Reading a Nanobody Interface on a Halobacterial Ferredoxin Subunit

A glutamate in a short helix is the most distinctive residue of this site, with neighboring nanobody residues reaching it through hydrogen bonds, packing and a salt bridge. It belongs to the target, the ferredoxin subunit of a nitrite reductase or ring-hydroxylating dioxygenase from Halobacteria. Beside it runs a strand with hydrophobic side chains, bordered by more acidic residues.

Target sequence: MSEKQKHFVTTADELDDGEHVIVDIKEREIAVFNLDGDYYGLLNYCTHQGGPACEGRLTGELTEDEDGELSYERDGEFVCCPWHGWEFDIKSGHNLARSNEYRVPTYEVVEEGGDLYVTL

Starting nanobody, 123 residues: QLQLVESGGGLVQAGGSLRLSCTASGFEILVGWFRQGPGKEREFVASILRRSGTTNYADSVKGRFTISRDNAKNTLYLQMNSLKSEDTAVYYCAAGNWISIDPSELLNKMAYWGKGTRVTVSS

A model of the two together, with the target as the first chain:
């Protein structure tokens, strides 16, 4: 079993709230997101036909209450794969529509000394 | 959607200088310049990170071209000195969020492109 190591991404001040960057680490394309000052890492690989899961827009989710009223929640917390529109929760990697069936791998992102690292 | 508009192209004699500008409604984390010469494929020229200012240059332009930006004006610049006939091309501004990638691969990863500005270097 391989030991995880820190891999430099960029400086924390380069990555604003609501933004993400994509880096190539150990032949994996990893997206690193800033969501309200917390950092999340996702594999840029869509569970639907292998597309670039993290290269589309950041979106939210439409929810319906018991009365049938719709609301748009968690804006900016999902990333849309541009190939077929599958959306993945940035914090968990789970697919929006089929959460218990599909998930992209997530990676720990740590901030040390003003620098961002992915561990893998 | 990000919009990029280049300007500053024109006709210039070999050995001369020209400064290209690119204005944007906002910048991605990586911005840069690419060019396409007559009968050639589009190629990387230079890139700069939004805040750290880390730059990268194609070997063919190192020492002659300087990329820079003005954050207050949302403007990217390419200062081109000691111009040669082989610098004749349409120059494109581009932006994206891929970092730490081989410049030759960056061409296929940029999300936003300008329409280009023509530079002609006469001998």
């Amino acid at each position: 079993m391989s030991e995880k190591q820190k891999h430099f991404v960029t400086t924390a001040d380069e990555l604003d709230d609501g933004e993400h960057v994509i880096v190539d680490i150990k032949e994996r394309e990893i997206a690193v997101f800033n969501l309200d000052g917390d950092y999340y890492g996702l594999l840029n690989y869509c569970t639907h036909q292998g597309g670039p899961a993290c290269e589309g827009r950041l979106t939210g989710e439409l929810t319906e209450d018991e009365d049938g009223e719709l609301s748009y929640e968690r804006d900016g917390e999902f990333v849309c794969c541009p190939w077929h529109g599958w959306e993945f929760d940035i914090k968990s990697g789970h697919n929006l529509a089929r959460s218990n069936e599909y998930r992209v791998p997530t990676y720990e992102v740590v901030e040390e000394g003003g620098d961002l690292y992915v561990t893998l | 959607q990000l919009q990029l508009v280049e300007s500053g192209g024109g006709l210039v004699q070999a050995g001369g200088s020209l400064r290209l500008s690119c204005t944007a409604s906002g910048f991605e984390i990586l911005v840069g310049w690419f060019r396409q010469g007559p009968g050639k494929e589009r190629e990387f020229v230079a890139s700069i990170l939004r805040r750290s200012g880390t730059t990268n240059y194609a070997d063919s332009v190192k020492g002659r071209f300087t990329i820079s930006r003005d954050n207050a004006k949302n403007t990217l610049y390419l200062q081109m000195n000691s111009l040669k006939s082989e610098d004749t091309a349409v120059y494109y501004c581009a932006a994206g969020n891929w970092i730490s990638i081989d410049p030759s691969e960056l061409l296929n990863k940029m999300a936003y492109w300008g329409k280009g500005t023509r530079v002609t270097v006469s001998s």

Numbering is sequential along each chain and follows no antibody scheme. All structures and changes in binding are computed predictions, unconfirmed by experiment. Each mutant carries one substitution in the nanobody and is compared with the parent, the best design so far.

Q: What happens with Ile29Arg?

A: The mutant ranks far worse. In the parent, Ile29 rests against the target's Glu14 and Val21, whereas the mutant cannot be placed reliably on the target. Arginine might seem suited to an acidic neighborhood, but its long, charged side chain is probably a poor partner for valine.

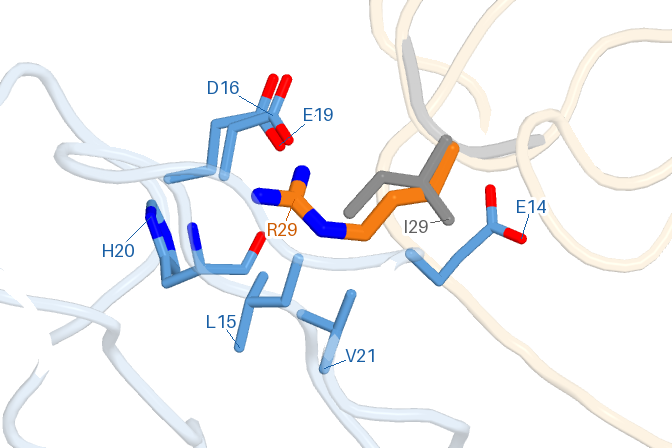
Ile29Arg laid onto the parent's pose near target Glu14, Glu19 and Val21, with the old side chain gray, the new one orange and target residues blue. These views use one predicted model apiece and draw its polar contacts as dashes; a bond that most other predictions lack is treated as absent in the text.

Q: How does Asn97Arg fare?

A: It is predicted to bind much worse. The binder's Asn97 hydrogen-bonds to the side chain and backbone of target His20 and pairs its own backbone with that of Ile22. No dependable complex emerges with arginine, which may be too large for a place where the chains run so close.

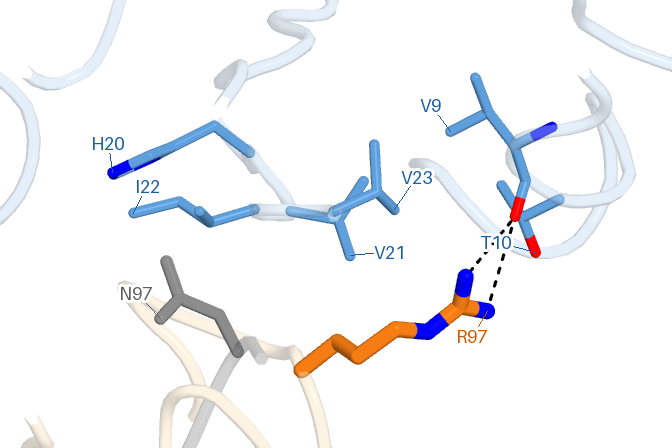
Asn97Arg beside target His20, Val21 and Ile22.

Q: What does Ile29Gln do?

A: It is predicted to be very damaging. The contacts with target Glu14 and Val21 give way to an uncertain pose. Glutamine is neutral, so charge alone cannot explain both results here, and the loss of a branched hydrophobic side chain is the likelier common cause.

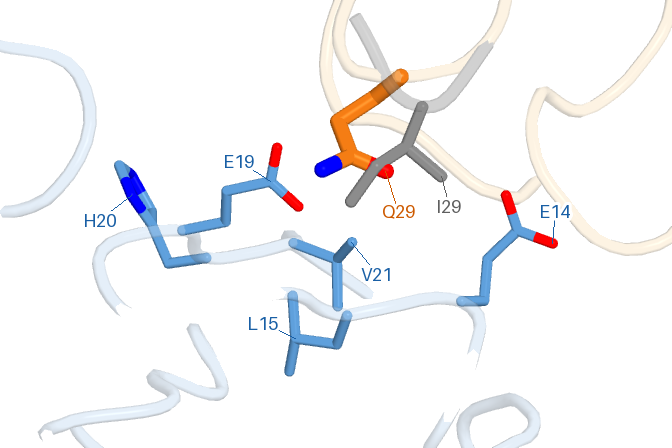
Ile29Gln laid onto the parent's pose near target Glu14 and Val21.

Q: What is the effect of Arg50Glu?

A: The mutant is expected to be a far weaker binder. The parent's Arg50 forms salt bridges with target Glu14 and Glu19, along with hydrogen bonds to Glu14 that involve each partner's backbone. The mutant has no reliable pose, plausibly because it sets a negative charge against those glutamates.

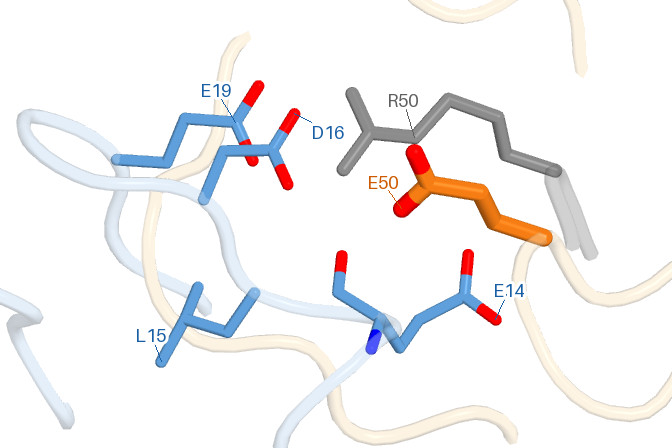
Arg50Glu laid onto the parent's pose near target Glu14, Asp16 and Glu19.

Q: How does Trp98Met compare with the parent?

A: It ranks much worse. The binder's Trp98 lies against target Ile22 and Glu29, and with methionine the binding arrangement becomes uncertain. Methionine is also hydrophobic, which suggests that the breadth and rigidity of the ring matter.

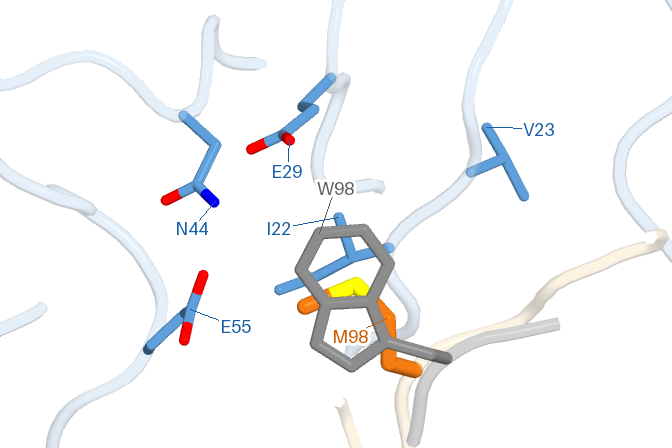
Trp98Met laid onto the parent's pose near target Ile22, Glu29 and Glu55.

Q: What follows from Ser100His?

A: This mutant is predicted to bind better and becomes the parent. Ser100 has no lasting contact with the target, while histidine reaches its Phe8, Val9 and Val23 and hydrogen-bonds to the Val9 backbone. Binder Asn97 loses its bond to the target's His20 side chain, and binder Ile99 leaves Thr10, but the newly covered strand surface appears to outweigh these losses.

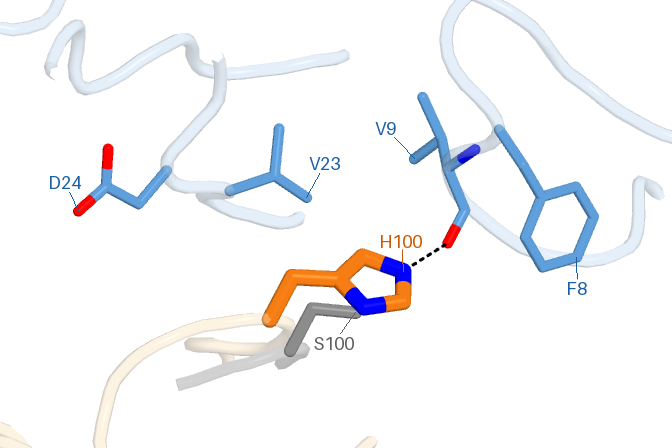
Ser100His with target Phe8, Val9 and Val23.

Q: Where does Ser52Asn rank?

A: It ranks far worse. The binder's Ser52 hydrogen-bonds to target Glu14 through its backbone, and the mutant yields no trustworthy complex. Asparagine could in principle make the same bond, so its extra bulk may crowd the site or reshape the loop.

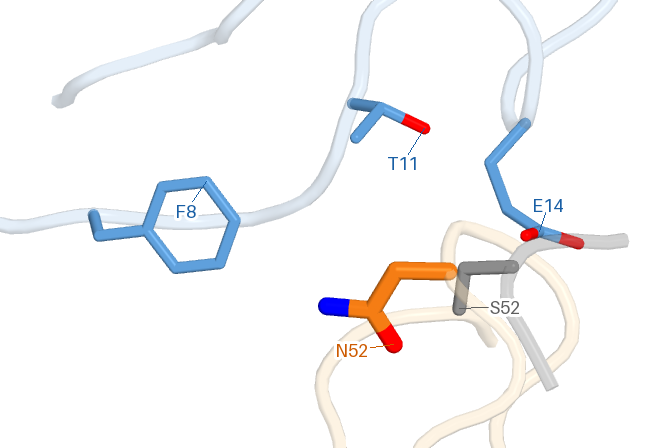
Ser52Asn laid onto the parent's pose near target Phe8, Thr11 and Glu14.

Q: What comes of Glu105Thr?

A: The substitution is predicted to be helpful and joins Ser100His in the parent. Neither side chain touches the target consistently, so contacts do not explain the gain. One possibility is that shedding a negative charge eases the approach to an acidic surface.

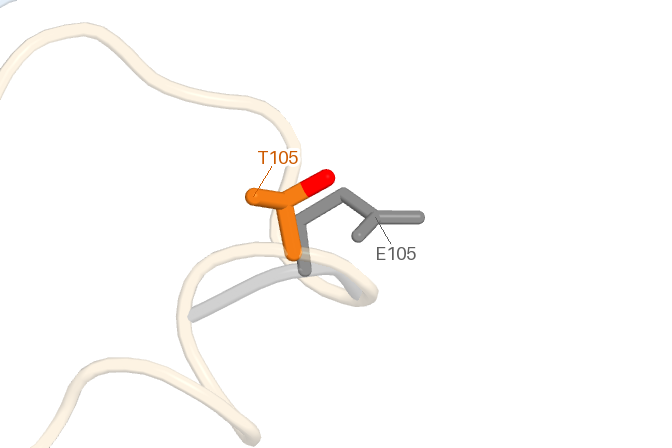
Glu105Thr, with no target residue close enough to be drawn.

Q: What does Ile101Val change?

A: It is predicted to be advantageous and is carried forward too. The binder's Ile101 sits against target Asp24, which the shorter valine only grazes. Less hydrophobic bulk beside a carboxylate may leave that charge better exposed to water, a reminder that more contact need not be favorable.

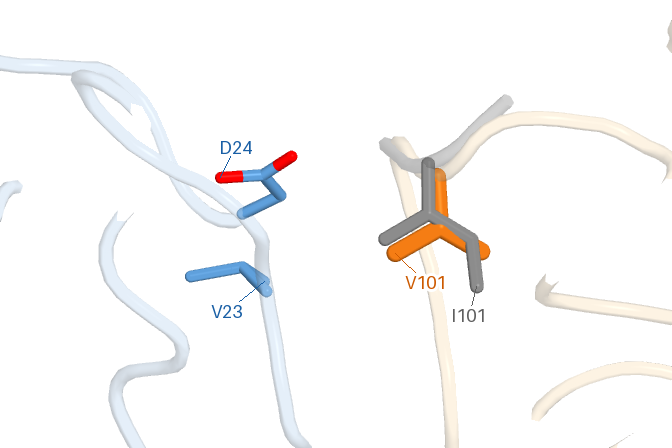
Ile101Val beside target Val23 and Asp24.

Q: How does Asp102Asn fare?

A: It is predicted to be very harmful. The binder's Asp102 has no stable target contact, yet the mutant cannot be positioned with confidence. The contacts offer no explanation, though aspartate might support the shape of its own loop. Removing negative charge is evidently no general recipe.

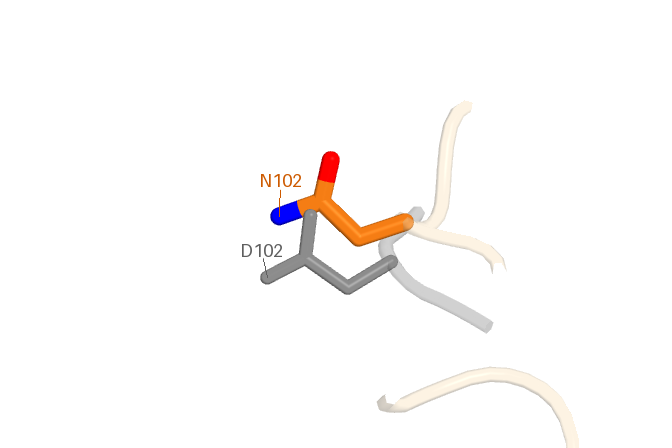
Asp102Asn laid onto the parent's pose, with no target residue near enough to show.

Q: What happens with Lys109Arg?

A: The mutant is expected to be a weaker binder. In the current parent, Lys109 forms a salt bridge with target Glu55, while arginine pairs with Glu29 instead. Since the charge is unchanged, lysine's reach and choice of partner seem to suit this site better.

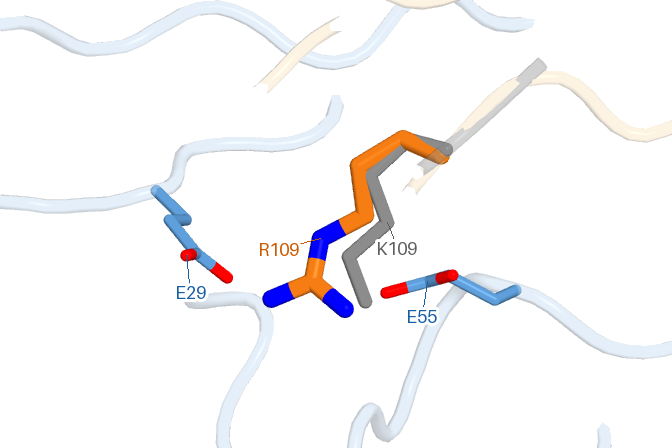
Lys109Arg with target Glu29 and Glu55.

Q: What does Asn97Ser do?

A: The mutant is predicted to bind far worse. Serine keeps the backbone pairing with target Ile22 but loses the hydrogen bond to the His20 backbone, and renewed contact between binder His100 and target Phe8 does not compensate. With serine apparently too short and arginine too long, asparagine looks well sized for this gap.

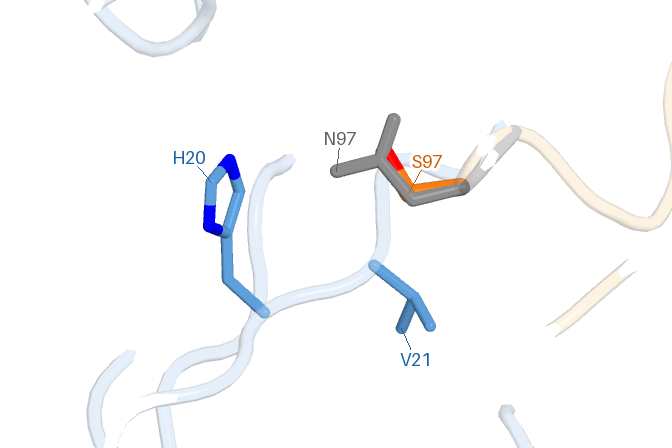
Asn97Ser beside target His20 and Val21.

Q: How does Ile99Trp compare?

A: It ranks much worse. The parent's Ile99 nestles among target Val9, Val21 and Val23. Tryptophan preserves the backbone bond to Ile22 but lies against Glu14, Leu15 and Val21, and binder His100 loses its hydrogen bond to target Val9. The ring is probably too large for the valine cluster.

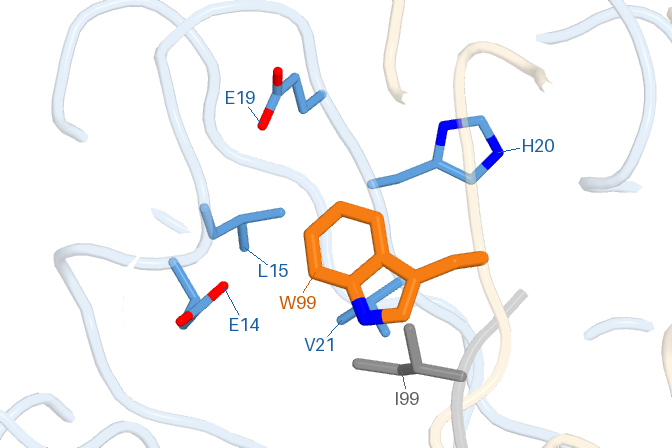
Ile99Trp near target Glu14, Leu15 and Val21, with the parent laid onto the mutant's pose.

Q: What is the effect of Arg50Lys?

A: It is predicted to be strongly damaging. Lysine retains the salt bridge to target Glu19 but loses all of arginine's links to Glu14. Elsewhere, binder Asn97 regains its bond to the His20 side chain and binder Ile99 slips off Val9. Positive charge seems insufficient without arginine's broad guanidinium group, which can span both glutamates.

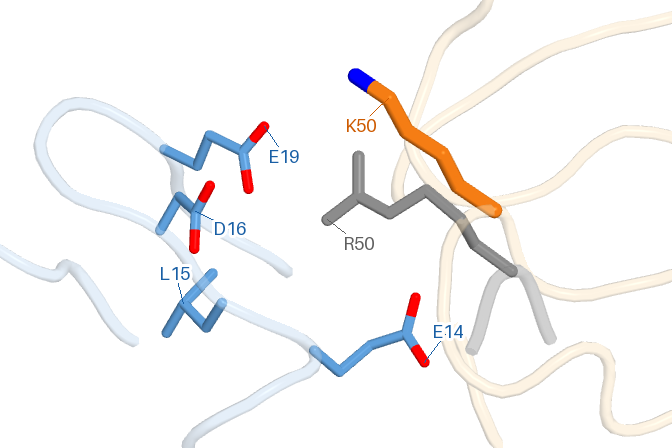
Arg50Lys with target Glu14, Asp16 and Glu19.

Q: What follows from Trp98Arg?

A: A much weaker binder is expected. Trp98 in this parent covers target Ile22, Glu29 and Glu55. Arginine still touches Ile22 and forms salt bridges with both glutamates, while binder His100 gains contacts with Phe8 and Val23. However, binder Lys109 loses its bridge to Glu55. As with methionine, a flexible chain appears unable to replace the flat ring.

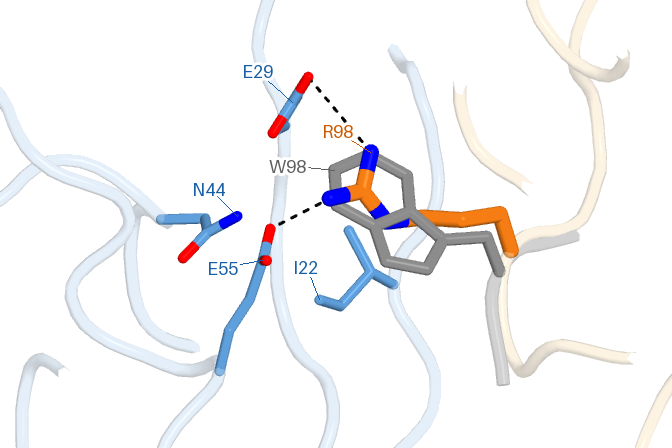
Trp98Arg with target Ile22, Glu29 and Glu55.

Q: Where does Arg50Tyr rank?

A: It ranks far worse. Arginine's network with target Glu14 and Glu19 gives way to a complex too uncertain to interpret. Tyrosine can donate a hydrogen bond, but it lacks the charged, forked tip that this position seems to need.

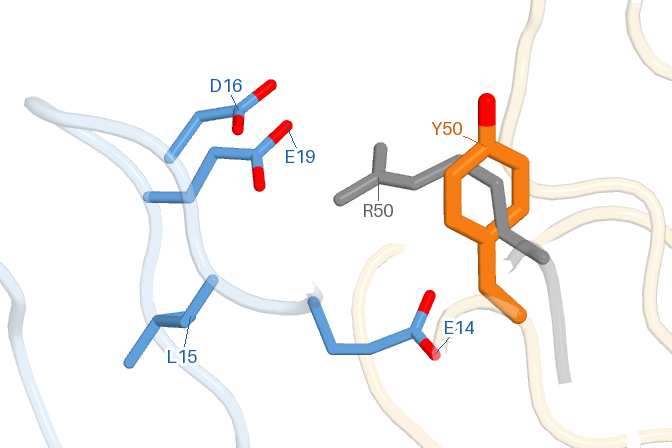
Arg50Tyr laid onto the parent's pose near target Glu14 and Glu19.

The best design of the series is Ser100His + Ile101Val + Glu105Thr, which is predicted to bind far better than the starting nanobody and has a confidently modelled interface.

Its sequence: QLQLVESGGGLVQAGGSLRLSCTASGFEILVGWFRQGPGKEREFVASILRRSGTTNYADSVKGRFTISRDNAKNTLYLQMNSLKSEDTAVYYCAAGNWIHVDPSTLLNKMAYWGKGTRVTVSS

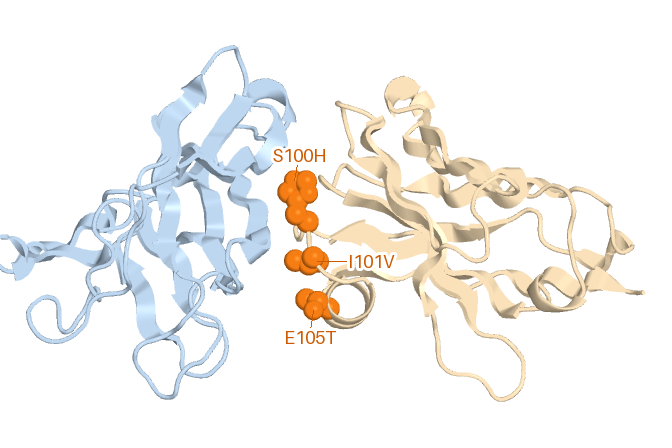
The whole final complex, with the target pale blue, the binder pale orange and side chains that differ from the start as orange spheres.

The predictions favor a binder that holds the target's acidic helix and its neighboring strand together. Around target Glu14, that means Arg50 bridging to Glu19, Arg51 pairing with Asp16, a small Ser52, and a hydrophobic Ile29 that also reaches Val21. Along the strand, binder Asn97 and Ile99 pair with the Ile22 backbone, the asparagine also bonding to His20 and the isoleucine fitting among the valines. Binder Trp98 supplies a broad ring over Ile22, His100 extends the interface to Val9, and Lys109 meets Glu55.

At the margins, the predictions prefer valine at binder position 101, aspartate at 102 and threonine at 105. They disfavor polar side chains at 29, added bulk at 52 or 99, flexible chains at 98, and every replacement tried at 50 and 97. Although the site is acidic, adding arginine ranks worse wherever it is tried, so the modelled interface appears to reward charge only where the shape also fits.